The most distinctive residue of this site is a tryptophan on a helix, the only helical residue in a patch otherwise built from strands and loops. The target is an RNA pyrophosphohydrolase from Actinomycetes, an enzyme of the kind that removes pyrophosphate from the 5′ end of RNA. The binder is a nanobody. Every structure and every outcome described here was computed; none was measured at the bench.

Target sequence: MSVPGVTPVSSRNRSPRPPVPHAAVGVGVIVLGDEGLLLGRHRRGTLELPGGTVEAGESLERTAVRELAEETGLVARTEDVRLLGTLVDHVEDVVRVTVGAVVTAWHGRPATQPDERVGDWAWYPLDRLPDGLFVCSAQILTAWRPGLPIDHAPAHFTPYA

Starting nanobody sequence: QVQLVESGGGLVQAGDSLTLSCAASGRTLLINVMGWFRQHPGKEREFVASILWFLDESYYADSVKGRFTISRDDVKNMVYLQMNSLKPEDTAVYYCAARLSLRDAKLREYYKYWGQGTQVTVSS

In silico complex, binder last:
Amino acid sequence: MSVPGVTPVSSRNRSPRPPVPHAAVGVGVIVLGDEGLLLGRHRRGTLELPGGTVEAGESLERTAVRELAEETGLVARTEDVRLLGTLVDHVEDVVRVTVGAVVTAWHGRPATQPDERVGDWAWYPLDRLPDGLFVCSAQILTAWRPGLPIDHAPAHFTPYA
Amino acid sequence: QVQLVESGGGLVQAGDSLTLSCAASGRTLLINVMGWFRQHPGKEREFVASILWFLDESYYADSVKGRFTISRDDVKNMVYLQMNSLKPEDTAVYYCAARLSLRDAKLREYYKYWGQGTQVTVSS
């Protein structure tokens, strides 16, 4: 017996919608030039790969290219981005997903860009990486190339197949 | 700071196969691309094949595609060039080369470290 005065709320009014995000998603970008790995200094003092947060409507490859240009001025194409896999960790109250990416072609020279929190870009030989790497950058690097001289605890990293 | 040593060259007949090897030593963490180049008498070195370490991507010159295969052994820091269906025009000194940069893996100017070369001679 239906209750008088109650109008069923039809599931027919539902429309398909993308899932609501439950995590912060970022990309860290490996650029290897003749003098080594590209790292920049963040205003908080860490050294980091170029990269940043995935924006609505963006692919991972497009995020890599956009962040590379915004932070360093280097120009690359999405077809020259290779995804390495995902790093998942928990920082305080947030699941953080970081995708490692490698760029295999680019143009320009890295330079500090206006209004960016990271800059002072330099090249570091892989066998002489600096102390003070941002944790996500360190974890991407050690997952990408085991044996790098980075003393950092492993995290869960799922490689792309 | 990186030393490369080729081996496996020699004299063979047209149609034969041959495998070249290249051993890397020293500061091998500086290596992210390895390749093979060859130099015909009186000519400049030309690209043959390359492999991007840790990305499993390989590139070939058109003249060798389908006949040559580049491969690697991460543990031994070795790269190999399997050369099948050899032709007299494959006669050259073959050089192993390595570089740190992943940029444009076919381009000779990005290769910083070079071996001494190994002769391959293919008789008709």
């Amino acid at each position: 017996m239906s209750v008088p005065g109650v109008t069923p709320v039809s599931s027919r009014n539902r429309s398909p919608r993308p899932p609501v995000p439950h995590a912060a998603v970022g990309v860290g970008v490996i650029v290897l030039g003749d003098e080594g790995l590209l790292l920049g200094r963040h205003r908080r003092g860490t050294l980091e790969l170029p990269g940043g947060t995935v924006e609505a409507g963006e692919s991972l490859e497009r995020t890599a290219v956009r962040e590379l240009a915004e932070e360093t001025g280097l120009v690359a194409r999405t077809e020259d981005v290779r995804l390495l896999g995902t790093l998942v960790d928990h920082v305080e109250d947030v699941v953080r997903v970081t995708v490692g990416a490698v760029v295999t072609a680019w143009h320009g020279r890295p330079a500090t860009q206006p209004d960016e929190r990271v800059g002072d870009w330099a090249w570091y030989p892989l066998d002489r990486l600096p102390d003070g790497l941002f944790v996500c950058s360190a974890q991407i690097l050690t997952a990408w190339r085991p044996g790098l001289p980075i003393d950092h605890a492993p995290a869960h990293f799922t490689p792309y197949a | 700071q990186v030393q490369l040593v080729e081996s496996g060259g020699g004299l063979v007949q047209a149609g034969d196969s041959l495998t070249l090897s290249c051993a890397a030593s020293g500061r091998t963490l500086l290596i992210n691309v390895m390749g093979w180049f060859r130099q015909h008498p009186g000519k400049e070195r030309e690209f043959v094949a390359s492999i991007l370490w840790f990305l499993d991507e390989s590139y070939y010159a058109d003249s060798v595609k389908g006949r040559f295969t580049i491969s690697r052994d991460d543990v031994k820091n070795m790269v190999y060039l399997q050369m099948n269906s050899l032709k007299p025009e494959d006669t050259a000194v073959y050089y192993c080369a390595a570089r740190l940069s992943l940029r444009d893996a076919k381009l000779r100017e990005y290769y910083k470290y070079w071996g001494q070369g190994t002769q391959v001679t293919v008789s008709s």

Residues are numbered sequentially along each chain, not by an antibody scheme. The helical tryptophan is W144. Around it lie the strand residues R82, L84, V102 and V103, and loops that include L32 to D34, T104 to W106, L126 to R128, and R145. The site therefore offers greasy surface, exposed backbone and charges of both signs.

In the starting model, the nanobody's F54 (CDR2) lay against W144, while L55 and E57 met R82, E57 through a salt bridge. In CDR1, R27 paired with target D127 although R128, of like charge, was close by. N32 hydrogen-bonded to R145, as did the backbones of L29 and I31. In CDR3, L100 to D104 ran along the loops from L32 to G36 and from T104 to W106, largely through backbone hydrogen bonds. This design was the first reference; each step below was compared with the reference of its moment.

## Step 1: R27H, L30H and N32F

The mutations R27H, L30H and N32F, all in CDR1, were together predicted to be severely damaging, and the reference was kept. R27 had formed the salt bridge with D127, L30 had rested against the same aspartate, and N32 had touched L32 and hydrogen-bonded to R145. The model could not place the triple mutant reliably, so its new contacts are unknown. One likely factor is charge: histidine is mostly neutral near physiological pH and would pair more weakly with D127.

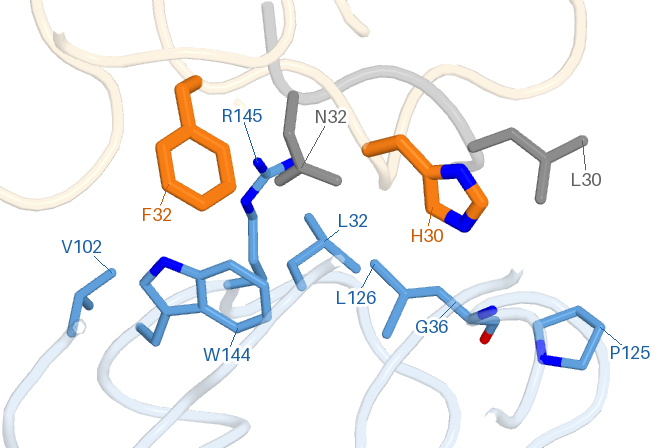
N32F and L30H in the binder, with the old side chains in gray, the new ones in orange and target residues including L32, L126, W144 and R145 in blue. In every panel, a dashed line is a polar contact in that particular model; the text goes by what most predictions agree on, which may be fewer bonds.

## Step 2: L29S, S101N and L102E

With L29S in CDR1 and S101N and L102E in CDR3, the nanobody became a far poorer predicted binder, and the reference stood. L29 had covered D127, the side chain of S101 had bonded to the backbone of L32, and L102 had both touched L32 and shared a backbone hydrogen bond with it. No dependable arrangement emerged for the mutant. L102E probably contributed, since it put a charge where a hydrophobic side chain had met a leucine, but the three changes were not separated.

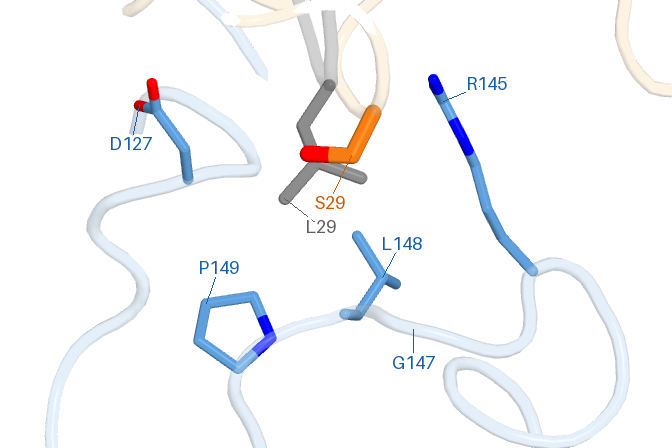
L29S, laid onto the earlier design's pose, near target residues D127, R145 and L148.

## Step 3: L29S, S101G, L107G and Y110F

Predicted affinity fell sharply when L29S was combined with three CDR3 mutations, S101G, L107G and Y110F; nothing was carried forward. S101G removed the side chain that had bonded to L32's backbone. L107 had no lasting contact with the target, and Y110 only grazed D34. The mutant's position was too uncertain to read, and the old contacts do not show which mutation was responsible for so large a loss.

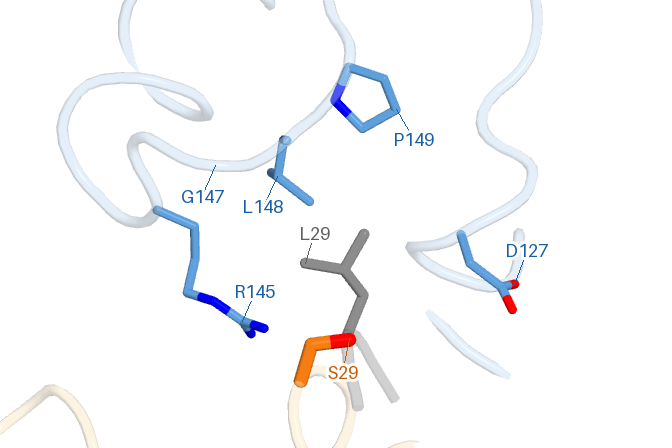
L29S in the binder's CDR1, near target residues D127, R145 and L148.

## Step 4: F54W, R103K and D104Y

F54W in CDR2, tested with R103K and D104Y in CDR3, gave a plainly poorer predicted binder, so the reference did not change. F54 had lain against W144; the side chain of R103 had bonded to the backbone of W106 and covered that residue; D104 had met T104 backbone to backbone. Where these residues went afterwards could not be established. Tyrosine is much larger than aspartate, and crowding beside T104 may have been part of the problem.

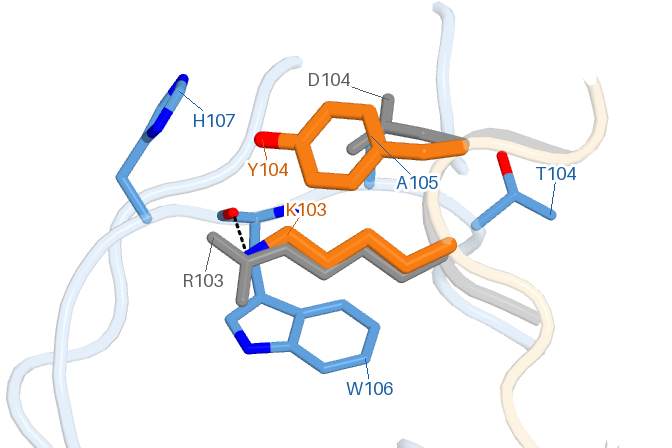
R103K and D104Y in CDR3, near target residues T104, A105 and W106.

## Step 5: T28L, N32A, L102F and R103E

T28L, N32A, L102F and R103E were jointly predicted to be damaging, by a plain margin, and were set aside. T28 had made only a marginal contact with R145, but the other three had all been engaged: N32 with L32 and R145, L102 with L32, and R103 with W106. The model offered no reliable view of the replacements. Alanine has no side-chain group able to hydrogen-bond, so N32A presumably gave up the bond to R145.

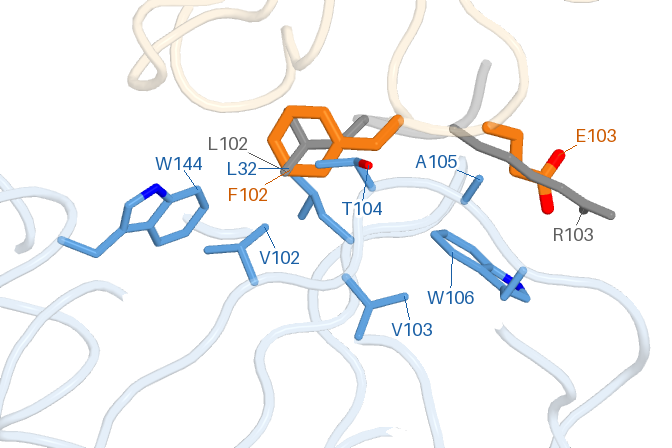
L102F and R103E in CDR3, near target residues L32, T104, W106 and W144.

## Step 6: I31N, Y59N and L100Y

One mutation in each CDR, I31N, Y59N and L100Y, made the modelled interface deteriorate badly, and the reference was retained. I31 had bonded to R145 through its backbone, Y59 had lightly touched R82, and L100 had nestled against G36 and L126. The mutant could not be docked with any certainty. L100Y brought a polar group to a spot where a purely hydrophobic side chain had faced L126, which may have cost some of the fit.

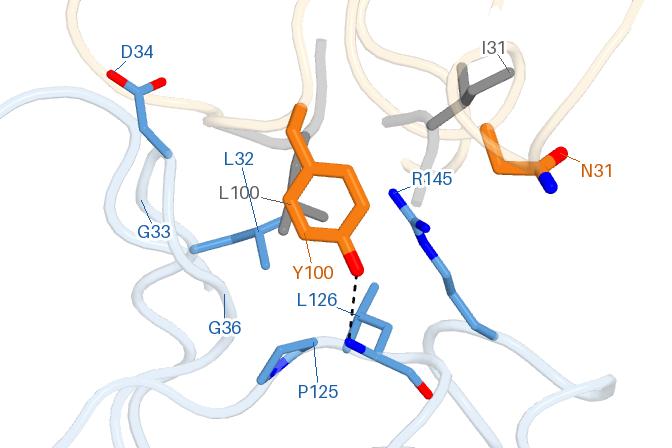
L100Y and I31N, near target residues G36, L126 and R145.

## Step 7: L52I, S101G and R108E

The combination of L52I in CDR2 with S101G and R108E in CDR3 was predicted to be strongly advantageous and became the new reference. I52 settled against T104, which L52 had only brushed. G101 exchanged the old side-chain bond to L32 for a backbone-to-backbone bond with G33, perhaps because glycine, lacking a side chain, allowed a closer approach. Residue 108 had no steady contact before or after. Elsewhere, L30 reached P125, F54 reached L32, and R99 formed a salt bridge with D34, while I31 lost its bond to R145. The gain belongs to the trio; no single member can claim it.

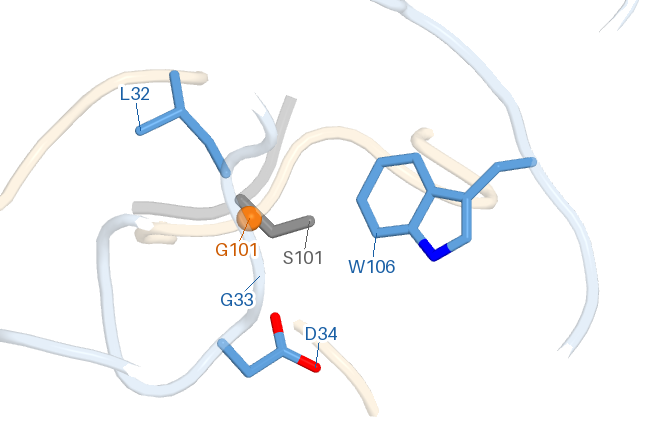
S101G in CDR3, near target residues L32, G33, D34 and W106.

## Step 8: R99Q

R99Q, made alone, improved the modelled interface, and the reference now carried it. On its face this is surprising, because the mutation removed the positive charge that had paired with D34, and Q99 found no steady partner. Other contacts appeared instead: L29 reached L148, while L102 and R103 each gained a backbone hydrogen bond with W106. These may have more than repaid the lost salt bridge.

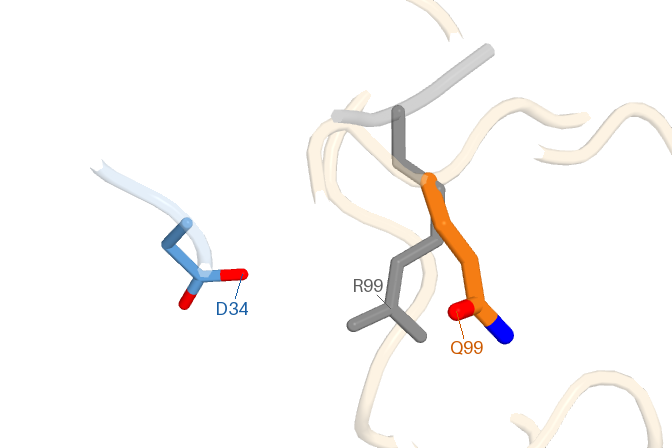
R99Q in CDR3, near target residue D34.

## Step 9: L30Y, F54Y, G101N and D104Y

L30Y, F54Y, G101N and D104Y together produced a much poorer predicted binder, and the reference held. L30 had by then been covering P125, L126 and D127, and F54 had sat among L32, V102, W144 and R145; G101 and D104 had made only slight contacts. The mutant's placement was not trustworthy. L30Y would have brought a polar hydroxyl to a mainly hydrophobic contact, a plausible but unisolated cause.

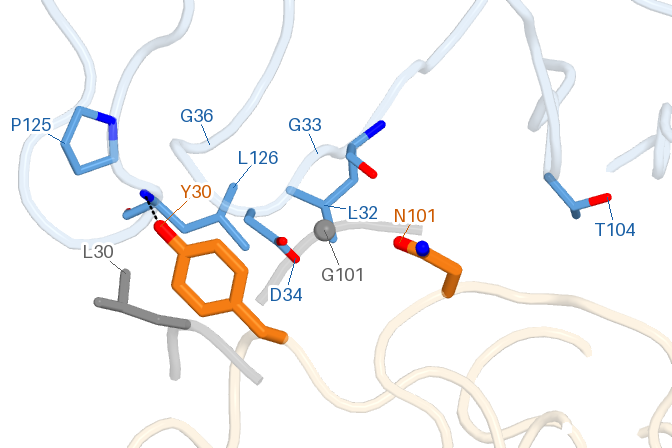
L30Y and G101N, near target residues G33, D34, P125 and L126.

## Step 10: L55F, E57Y and L102G

For L55F and E57Y in CDR2 with L102G in CDR3, predicted affinity again dropped steeply, leaving the reference as it was. L55 had rested on R82 and V102, E57 had held R82 by a salt bridge, and L102 had touched L32 and T104 while its backbone bonded to L32 and W106. None of this could be traced in the mutant. Tyrosine carries no negative charge, so E57Y would have removed the partner of R82, a likely part of the loss.

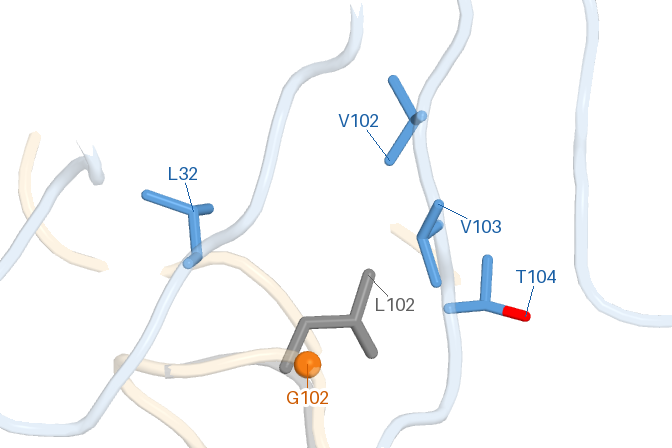
L102G in CDR3, near target residues L32, V102 and T104.

## Step 11: L29S

On its own, L29S was predicted to be tolerated, leaving the interface about as good as before; the reference kept its leucine. L29 had covered D127 and L148 and bonded to R145 through its backbone. S29 did no more than skim D127 and R145. The leucine's hydrophobic contact therefore seems to have been worth little here.

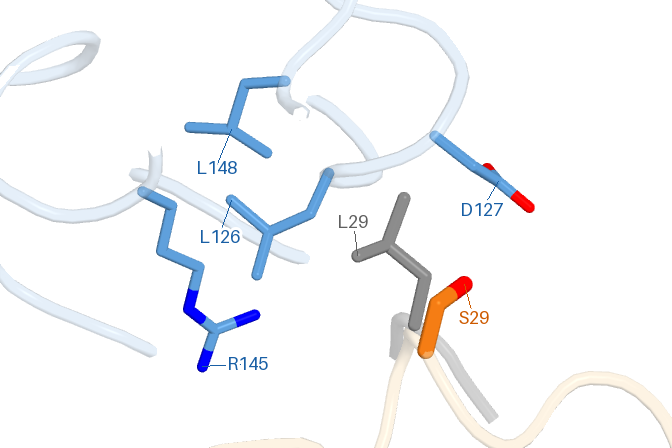
L29S in CDR1, near target residues D127, R145 and L148.

## Step 12: L100N, G101S, R103Y and Y110W

L100N, G101S, R103Y and Y110W, all in CDR3, were predicted to be highly damaging as a set, and none was adopted. This time the contacts could be followed. N100 stayed beside D34 and its side chain bonded to that residue's backbone, and S101 sat against G33. Y103 still covered W106 but lost the backbone bond to it. L29 also came away from L148, and both I52 and L102 from T104. These scattered losses may have mattered, though they hardly account for the full size of the drop.

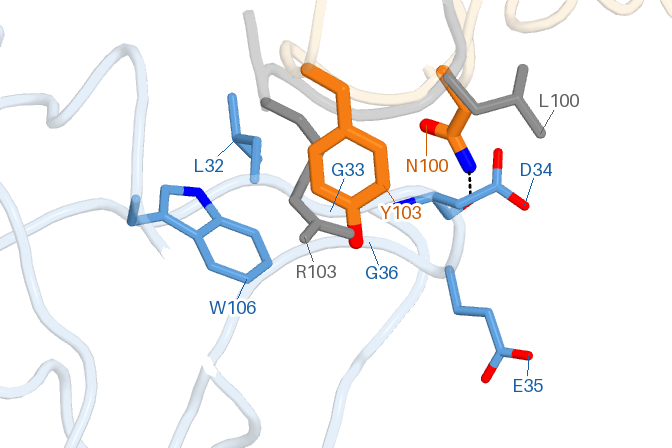
R103Y and L100N in CDR3, near target residues G33, D34 and W106.

## Step 13: L29S, W53L, D104G and L107P

L29S, W53L, D104G and L107P were jointly predicted to be advantageous, and all four entered the reference. S29 kept the backbone bond to R145 while giving up the leucine's contacts with D127 and L148. G104 formed a backbone-to-backbone bond with T104, where D104 had made only a glancing contact; losing the side chain may have eased that approach. Positions 53 and 107 had no steady target contact in either version. Against these changes, L100 moved off D34 and K112 lost a salt bridge with it. L29S had been neutral alone, so the gain probably owed more to the other mutations or to the combination.

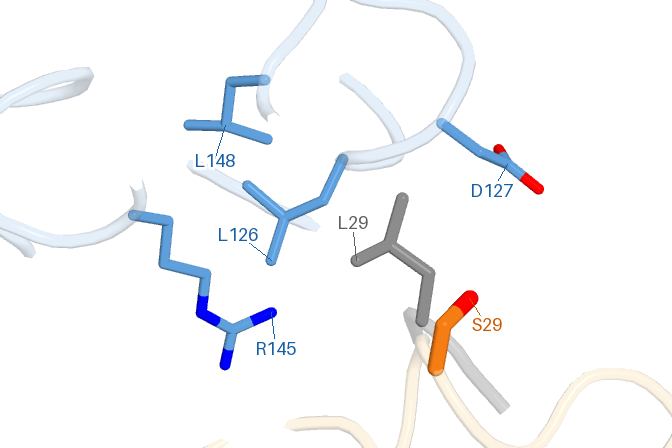
L29S in CDR1, made alongside W53L, D104G and L107P, near target residues D127, R145 and L148.

## Step 14: N32Q, M34V, K106R and Y110H

N32Q, M34V, K106R and Y110H made essentially no difference to predicted affinity, and the reference was left alone. Q32 kept the hydrogen bond to R145 and added contact with L32, as might be expected of a side chain with the same amide group and slightly greater length. Positions 34 and 106 stayed out of steady contact, and H110 grazed D34 much as Y110 had. E57 gained contact with R82, while F54 lost L32.

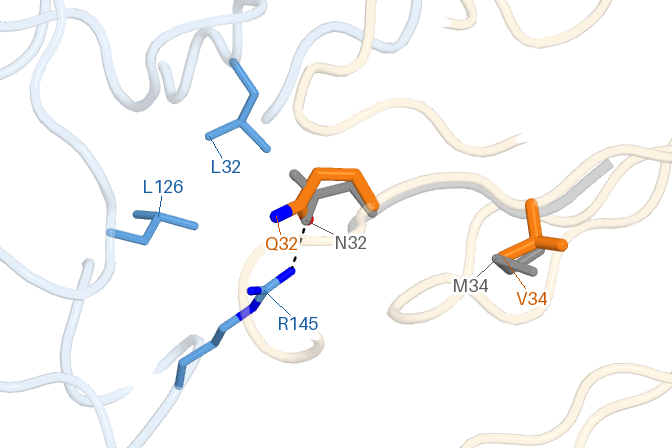
N32Q and M34V, near target residues L32, L126 and R145.

## Step 15: F54L, L102P and R103M

With F54L, L102P and R103M, the nanobody was a far poorer predicted binder, and the reference survived. F54 had touched L32, V102 and W144; L102 had bridged L32, T104 and W106; R103 had covered W106 and formed a salt bridge with D34. The mutant's pose was too doubtful to interpret. Methionine is uncharged, so R103M must have forfeited that salt bridge, one probable contributor among three.

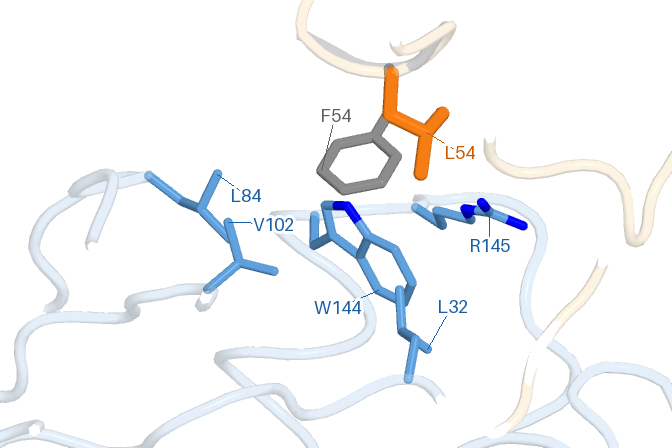
F54L, laid onto the earlier design's pose, near target residues L32, V102, W144 and R145.

## The final design

The best design overall was the one from step 13, predicted to bind far better than the start. It carries L29S, L52I, W53L, R99Q, S101G, D104G, L107P and R108E.

Final nanobody sequence: QVQLVESGGGLVQAGDSLTLSCAASGRTSLINVMGWFRQHPGKEREFVASIILFLDESYYADSVKGRFTISRDDVKNMVYLQMNSLKPEDTAVYYCAAQLGLRGAKPEEYYKYWGQGTQVTVSS

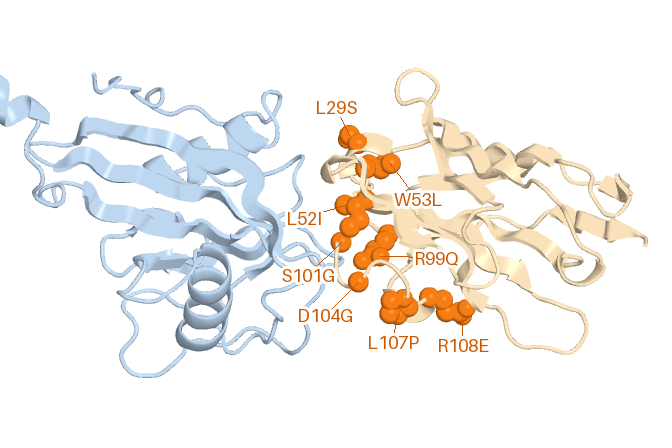
The whole final complex, with the target in pale blue, the binder in pale orange and the side chains that differ from the start as orange spheres.

## What this target wants from a binder

The predictions favor a nanobody that meets the W144 region with a phenylalanine at 54: tryptophan, tyrosine and leucine there all appeared in losing combinations. They also favor keeping L55 and E57 against R82, with E57 supplying the negative charge, and R27 opposite D127. Position 32 seems to need a side chain that can hydrogen-bond to R145; asparagine did this and glutamine was tolerated, whereas phenylalanine and alanine came with losses. Leucine looks best at 30, while 29 accepts serine.

In CDR3, L102 and R103 appear central. Every replacement tried at either position belonged to a losing set, including lysine for R103, so positive charge alone may not suffice there. Glycine at 101 and 104 suits close backbone contact with G33 and T104, although S101G also appeared in one losing set. Tyrosine at 104 is best avoided, as are polar replacements for L30 and L100. A charge at 99 is not needed, the one gain traced to a single mutation. Most other lessons come from grouped mutations and remain provisional.